Side-chain edits in a minibinder against a Salmonella DUF4424 protein

The site on the DUF4424 domain-containing protein from Salmonella enterica posed a mixed chemical problem. Its strands offered backbone groups in need of hydrogen-bond partners, while hydrophobic side chains lay close to acidic and basic ones. A binder had to cover the nonpolar surface without stranding polar groups away from water.

Target sequence: MKKIAFGFPLLLAVLPHPAQANEAVANSSLHLLAQSDIQLAKERLLIERDRINADYLFVNPTAQDIIVPVVFPMPPLSFSDVNEVGEDYIPGIRNIKIRVDGQIVTPQPRWTVVLNAPQEEITDKLQQAGWTVEQLIAALSDGEFSPPADLPALPPEWFKDNQPQFTIQRNFIWQQTFPAGKR

Starting minibinder, 68 residues: SDDDEWEALVAAYEGPNAVRIRITLAEDDEELSEEEERAFLRFKRSFLEYSLKNGNGDNFEAVVRDMQ

Computed backbone of the complex, before any changes:
């Protein structure tokens, strides 16, 4: 089921049109999971040896409170060339801290699986086929697809020469209220 | 310091219709293993590359101090 377009920081030179966006496109920047009038007014990124601080200033210019999911994606695991990174190799996953107006927010972690071409999120299809994403990651950990005998077969079109044609990504998601502006 | 510009920017947005989100990814109390350092470096590069491509403009600033 697809119903959500992402809000991205605007580029001065190019403004992408999110109405046709496949929400399953992996990225490493915070975004809103639904179309809205919420504006990203400023974004600041500080990268150091042992730390990333990503700061976002959002403004709701409308007269109504808006509640939408916010997603912070981790770097994707691509298996098209069979170079794996385990889910816990990135130290920030263990020590992610999210503050909204200074208050700590506990996000829900979520895996997504996205076909590479044409791009389509298949996370629900995988789960309906009887797999967890953790089982999929484990089956790929040796650099090629080695499914357990006790799990159902996955659609063969998700692979080419036993290589996955999808990307796996860890996300952190929470519901965020953006209070209305005043007139 | 570095946060002074951000705090000044945030202070300029008065009223309840602004929401400030800060995400911190850090190894707070322990040194990273060599494998963890490489994974974190790949993540920092990916995060920076995406942000530069999609956030380039007057509304975006990146500060890189010690990538490695």
């Amino acid at each position: 089921m697809k119903k959500i377009a992402f809000g991205f920081p605007l580029l001065l030179a190019v403004l992408p049109h999110p109405a046709q966006a496949n929400e399953a496109v992996a990225n490493s920047s915070l975004h809103l999971l639904a179309q809205s009038d919420i504006q990203l007014a400023k974004e600041r990124l500080l990268i150091e040896r042992d730390r990333i601080n990503a700061d976002y200033l959002f403004v709701n210019p409308t007269a109504q409170d808006i509640i939408v999911p916010v997603v912070f994606p981790m770097p994707p695991l691509s298996f098209s060339d069979v170079n794996e990174v385990g889910e816990d190799y990135i130290p920030g996953i263990r020590n992610i801290k999210i503050r909204v107006d200074g208050q700590i927010v506990t996000p829900q972690p979520r895996w997504t699986v996205v076909l590479n071409a044409p791009q389509e999120e298949i996370t629900d299809k995988l789960q309906q086929a009887g797999w967890t994403v953790e089982q999929l990651i484990a089956a790929l950990s040796d650099g090629e697809f080695s499914p357990p005998a006790d799990l159902p077969a996955l659609p063969p079109e998700w692979f080419k020469d036993n290589q996955p044609q999808f990307t796996i990504q860890r996300n952190f998601i929470w519901q965020q209220t953006f209070p209305a502006g005043k007139r | 310091s570095d946060d002074d510009e951000w705090e000044a920017l945030v202070a300029a947005y008065e009223g309840p219709n602004a929401v400030r989100i800060r995400i911190t990814l850090a190894e707070d109390d322990e040194e990273l293993s060599e494998e963890e350092e490489r994974a974190f470096l790949r993540f920092k590069r990916s995060f920076l590359e995406y942000s530069l491509k999609n956030g380039n403009g007057d509304n975006f600033e990146a500060v890189v101090r010690d990538m490695q």

All structures and outcomes were computed rather than measured, so every effect on binding is a prediction. Each design was made by editing the working design, the best binder up to that point, and was compared with it.

1. The model suggested that valine 19 to threonine, alanine 26 to serine and alanine 62 to glutamate together left affinity where it was. In the binder's first strand, Thr19, similar in shape to valine, kept the backbone hydrogen bond to target Phe58 and the packing against Phe178. Binder Ser26 added contact with target Arg51, while position 62, in the second strand, still only grazed target Leu45. The edits were not kept.

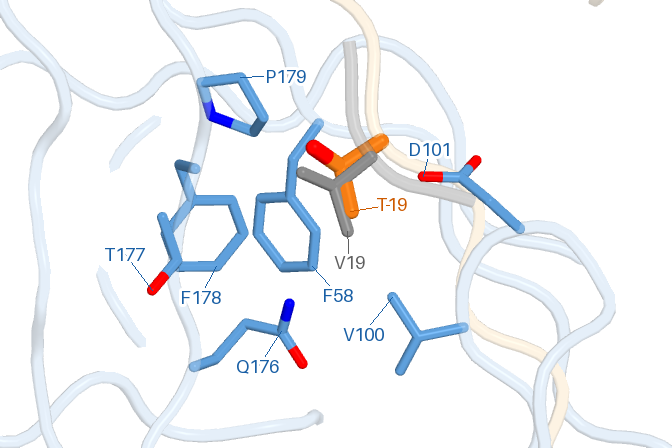
Valine 19 to threonine near target Phe58 and Phe178, with the old side chain in gray, the new one in orange and target residues in blue. Here and below, any dashes link polar atoms that lie close in one sampled model; the text follows the consensus of the predictions, so the two can differ.

2. When glutamate 27 to alanine was applied, predicted binding stayed flat. This loop residue bonded to target Asp50 backbone to backbone, which alanine could do equally well. The starting sequence remained the working design.

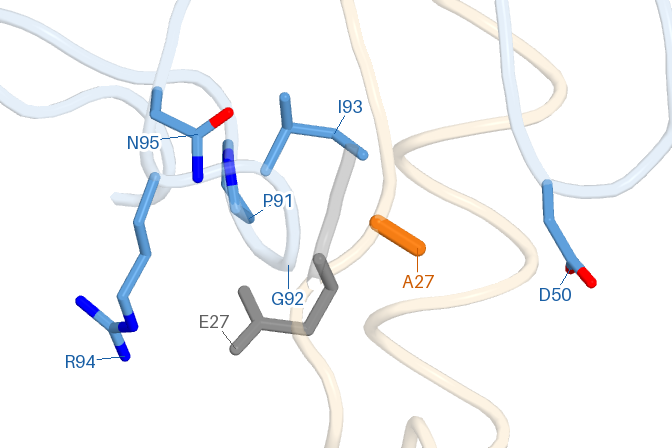
Glutamate 27 to alanine, with target Asp50, Gly92 and Arg94.

3. In the computational screen, alanine 18 to glycine, valine 19 to isoleucine and aspartate 66 to methionine were predicted to leave binding unchanged. Binder position 18 remained peripheral, and the larger Ile19 reached target Gln176 and Pro179 as well as Phe178. In the binder's terminal loop, Met66 lay against target Glu48 and Arg49 but lost the aspartate's salt bridge and backbone hydrogen bond to that arginine. Gains and losses may have cancelled, and the edits were dropped.

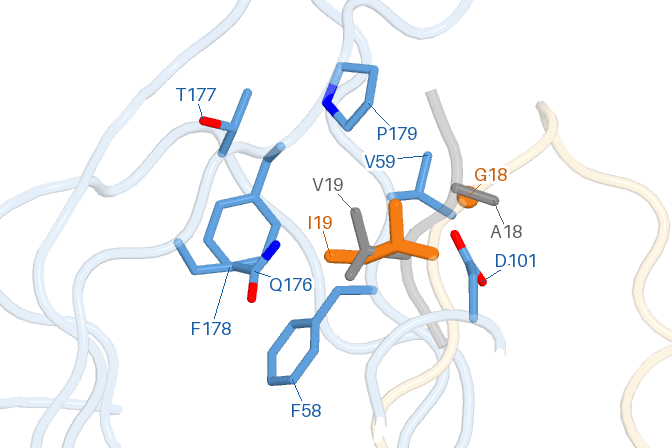
Valine 19 to isoleucine and alanine 18 to glycine, with target Phe58, Gln176, Phe178 and Pro179.

4. With phenylalanine 40 to tryptophan, the binder was expected to bind more avidly. In its second helix, Phe40 had rested against target Asp50, Arg51 and Pro91. Tryptophan kept those contacts, extended to target Ile52, Ile90 and Gly92, and hydrogen-bonded to the backbone of target Arg49. The indole offers a broader face and an NH donor, which plausibly suited this partly polar patch. Elsewhere, binder Asp2 and Glu5 gained salt bridges to target Arg44. This became the working design.

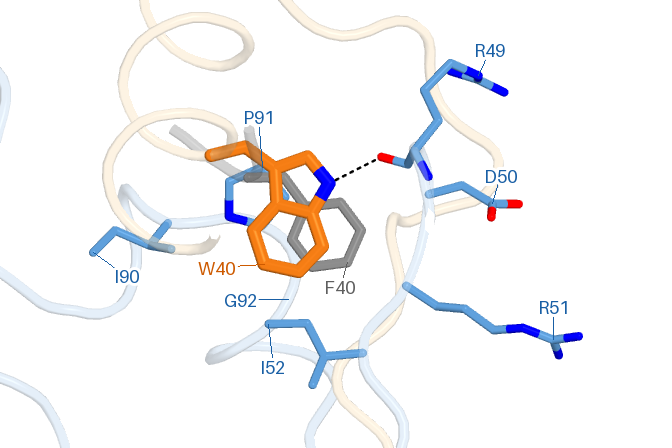
Phenylalanine 40 to tryptophan, with target Arg49, Asp50, Ile52 and Pro91.

5. The next edits were aspartate 2 to histidine, arginine 20 to valine and lysine 53 to arginine. Predicted affinity was maintained. In the binder's first helix, His2 lay against target Arg44 without the former salt bridge. Binder Val20 preserved the strand's backbone bonds to target Asp101, and Arg53, in the binder's second helix, only brushed target His17, where lysine had packed. None was carried forward.

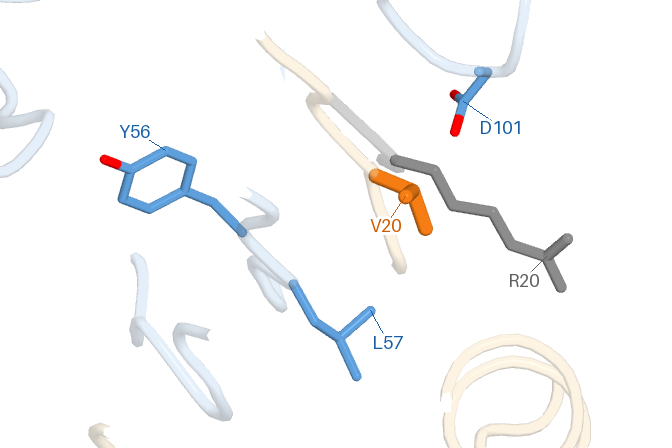
Arginine 20 to valine, with target Tyr56, Leu57 and Asp101.

6. The model suggested that tyrosine 13 to alanine left affinity as before. From the first helix, the ring had covered target Ala41 and Leu57, whereas alanine scarcely reached the leucine. That packing apparently contributed little, and the working design kept its tyrosine.

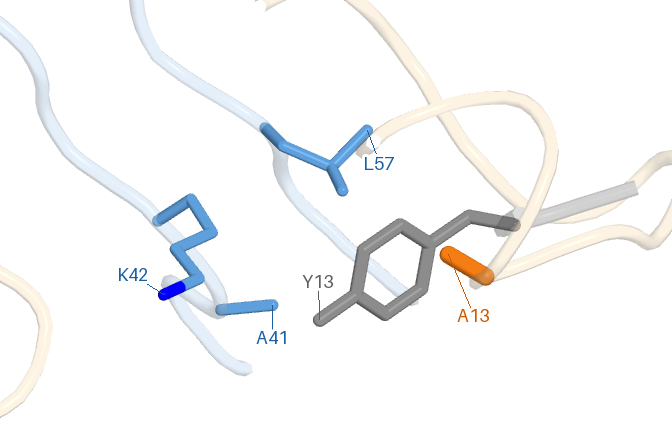
Tyrosine 13 to alanine, with target Ala41, Lys42 and Leu57.

7. When arginine 20 to glutamine was applied, computed binding stayed level. Glutamine, like valine earlier, retained the backbone hydrogen bonds to target Asp101, suggesting that this position worked chiefly through its main chain. The edit was set aside.

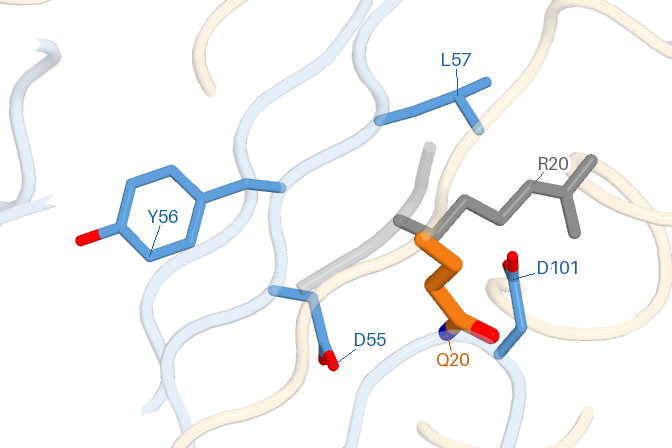
Arginine 20 to glutamine, with target Asp55, Leu57 and Asp101.

8. In the screen, aspartate 58 to leucine was predicted to leave binding unchanged. Neither residue at this loop position made lasting contact with the target, so the added hydrophobic surface seemed to find no partner. The working design stood.

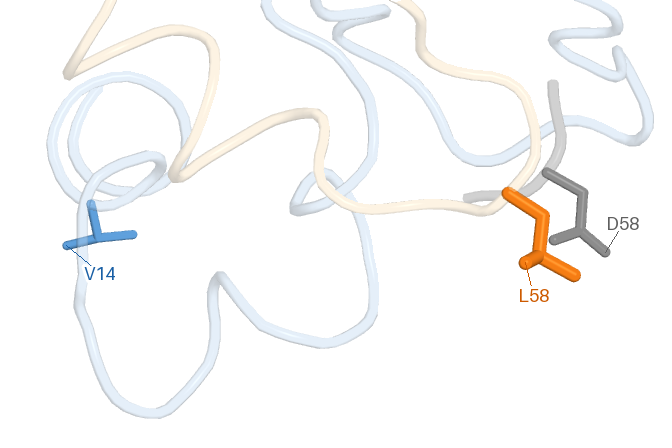
Aspartate 58 to leucine, with target Val14.

9. With isoleucine 21 to valine, tryptophan 40 to phenylalanine and asparagine 59 to valine, the binder was expected to bind much as before. In the first strand, the shorter Val21 kept target Tyr56, Phe58 and Trp174 but lost Leu30 and Val100. Binder Phe40 retained only target Asp50, while Val59, in a binder loop, added packing against target Leu40 and Lys42. That gain may have offset the removal of tryptophan, but the effects could not be separated. The working design retained Trp40 and took none of these edits.

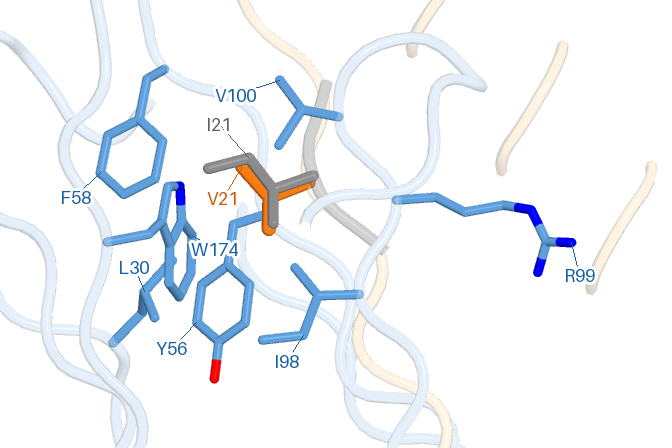
Isoleucine 21 to valine, with target Leu30, Tyr56, Phe58, Val100 and Trp174.

10. The next edits were alanine 18 to serine, arginine 22 to leucine and alanine 26 to serine. Predicted affinity improved. All lay in the binder's first strand, where Ser18 remained peripheral. Binder Leu22 gave up a salt bridge to target Asp55 but kept the packing against target Asn53 and Asp55 and the backbone bond to Arg99. Binder Ser26 touched target Arg51 and bonded more extensively with Asn95. Elsewhere, binder Trp6 gained a hydrogen bond to target Asp55. Leucine may have supplied similar packing without placing a positive charge near the target's arginines. No edit was isolated, however, and Ser26 had brought no evident benefit in the first design. All three entered the working design.

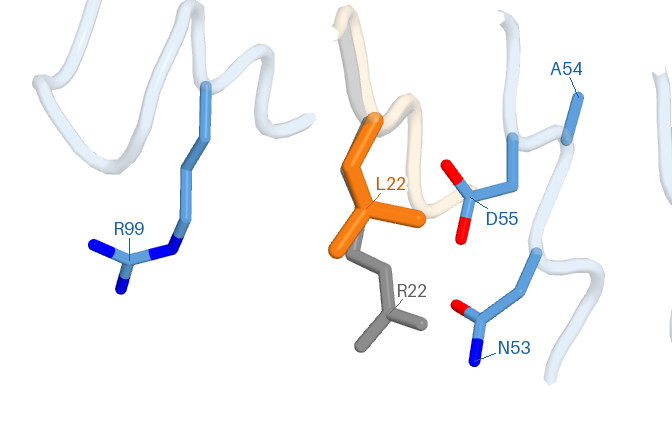
Arginine 22 to leucine, with target Asn53, Asp55 and Arg99.

11. The model suggested that valine 19 to threonine, now made alone, left affinity where it was. The backbone bond to target Phe58 and the packing against Phe178 again survived, consistent with a position that accepted polar and nonpolar beta-branched side chains alike. Valine stayed.

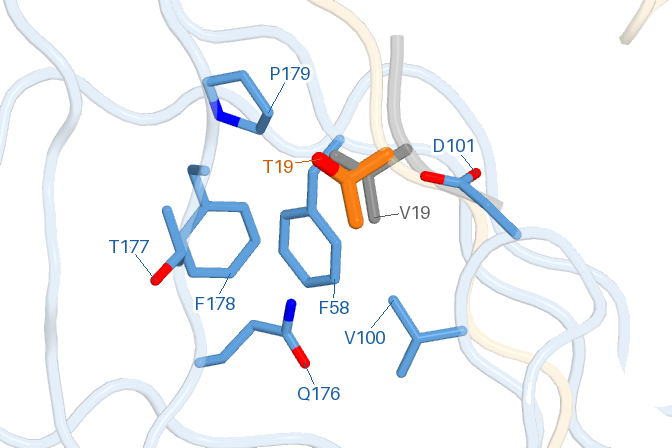
Valine 19 to threonine, with target Phe58, Gln176 and Phe178.

12. When leucine 9 to alanine was applied, predicted binding stayed flat. Shortening this first-helix side chain removed most of its contact with target Lys42. Like binder Tyr13, it appeared individually dispensable, and the edit was not adopted.

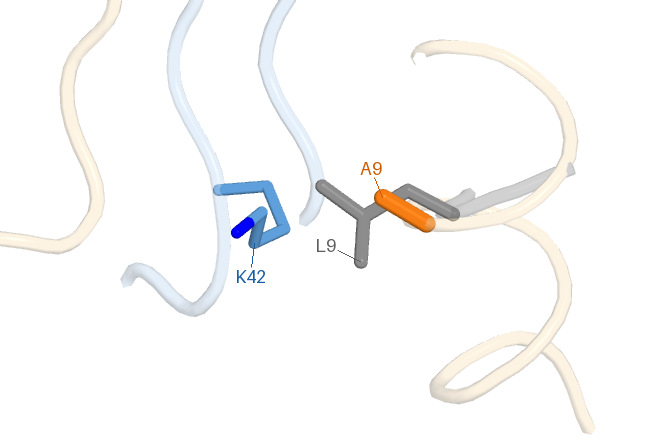
Leucine 9 to alanine, with target Lys42.

13. In the screen, threonine 24 to glutamate, asparagine 59 to threonine and aspartate 66 to asparagine were predicted to leave binding unchanged. In the binder's first strand, Glu24 exchanged a hydrogen bond to target Asn53 for a salt bridge to Arg51. Binder Thr59 lost a hydrogen bond to target Lys42, and binder Asn66 lost packing against target Arg49. Each kept its backbone pairing, which may explain the tolerance. The edits were discarded.

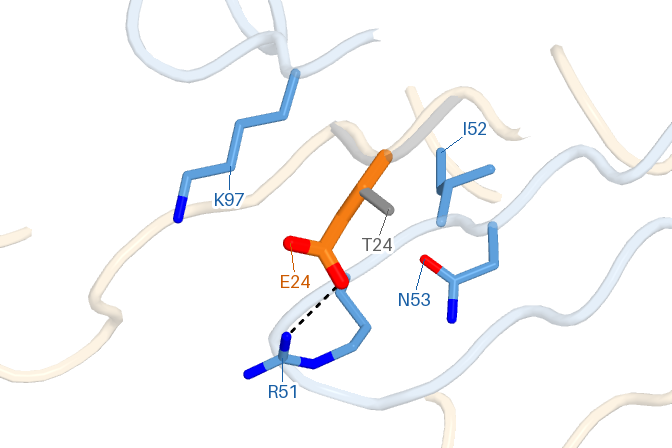
Threonine 24 to glutamate, with target Arg51, Asn53 and Lys97.

14. With aspartate 66 to asparagine alone, the binder was expected to bind about as avidly as before. The backbone bond to target Arg49 persisted, although packing there disappeared, as did the salt bridge from binder Arg65 to target Glu48. A negative charge seemed unnecessary at this position, and the working design was unchanged.

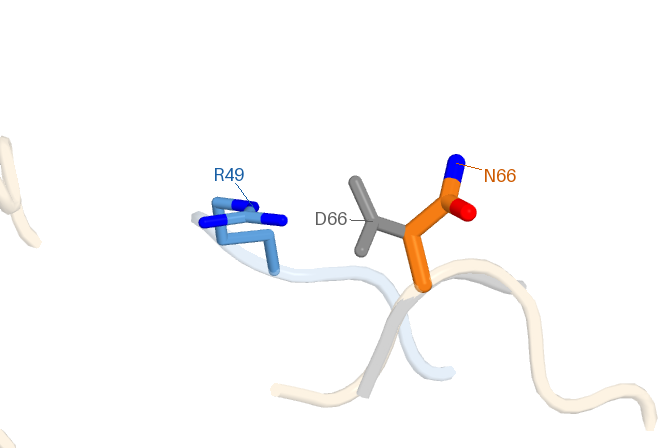
Aspartate 66 to asparagine, with target Arg49.

15. The next edits were glutamate 27 to proline, aspartate 28 to glutamate and serine 51 to asparagine. Predicted affinity was maintained. Binder Pro27, lacking both an amide hydrogen and a charge, lost the backbone bond to target Asp50 and the salt bridge to Arg94 present in the working design. Its loop neighbor Glu28 gained a salt bridge to target Lys97. In the binder's second helix, Asn51 hydrogen-bonded to target Ser29 instead of Ser28. These exchanges may have balanced, and none was kept.

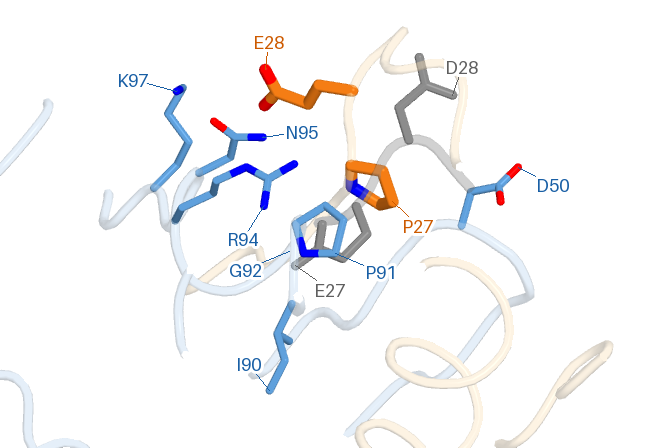
Glutamate 27 to proline and aspartate 28 to glutamate, with target Asp50, Arg94, Asn95 and Lys97.

16. The model suggested that asparagine 59 to threonine left affinity as it was. Threonine retained the packing against target Ala41 and the backbone bond to Glu43, so the lost hydrogen bond to target Lys42 probably mattered little. The edit was not carried forward.

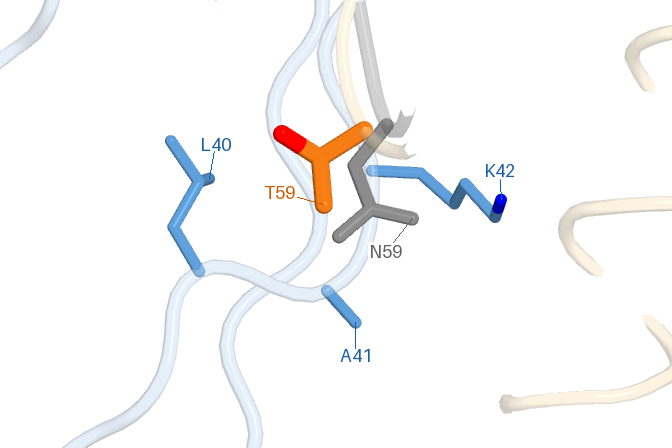
Asparagine 59 to threonine, with target Leu40, Ala41 and Lys42.

The best design overall was the tenth, which combined alanine 18 to serine, arginine 22 to leucine, alanine 26 to serine and phenylalanine 40 to tryptophan. It was predicted to bind far better than the starting design, and its interface was modelled with confidence.

Final sequence: SDDDEWEALVAAYEGPNSVRILITLSEDDEELSEEEERAWLRFKRSFLEYSLKNGNGDNFEAVVRDMQ

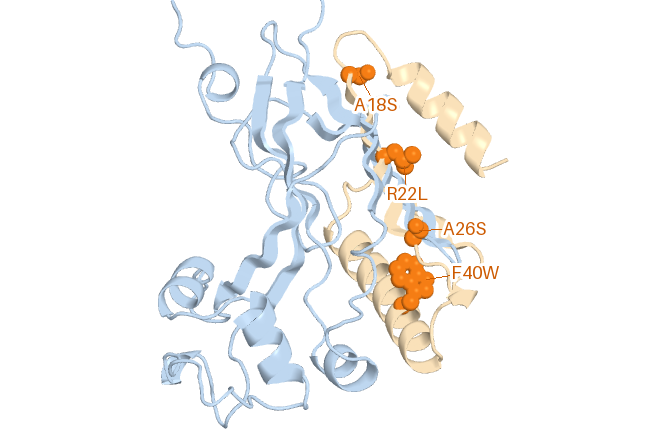
The final complex, with the target in pale blue, the binder in pale orange and side chains that differ from the start as orange spheres.

The predictions favored a binder that paired its backbone with the target's strands. The binder's first strand ran between target residues 52 to 58 and 95 to 101, and its second followed target residues 43 to 47. Aliphatic side chains at binder positions 21, 23 and 25 met a hydrophobic surface that included target Phe58, Phe72, Ile96 and Trp174, while aromatic rings at binder positions 43 and 47 covered target Ile52 and Pro75. Of these binder positions only 21 was edited, so their importance was inferred from the structures.

The favored edits were tryptophan at binder position 40, offering broad packing and a hydrogen-bond donor, and leucine at 22 together with serines at 18 and 26. Binder positions 19, 20, 59 and 66 accepted several kinds of side chain. No design was predicted to be clearly worse, so the lessons on what to avoid concerned unproductive changes: adding hydrophobic surface where no partner lay, trading one polar contact for another, or swapping side chains at these tolerant positions, which seemed to bind mainly through the backbone.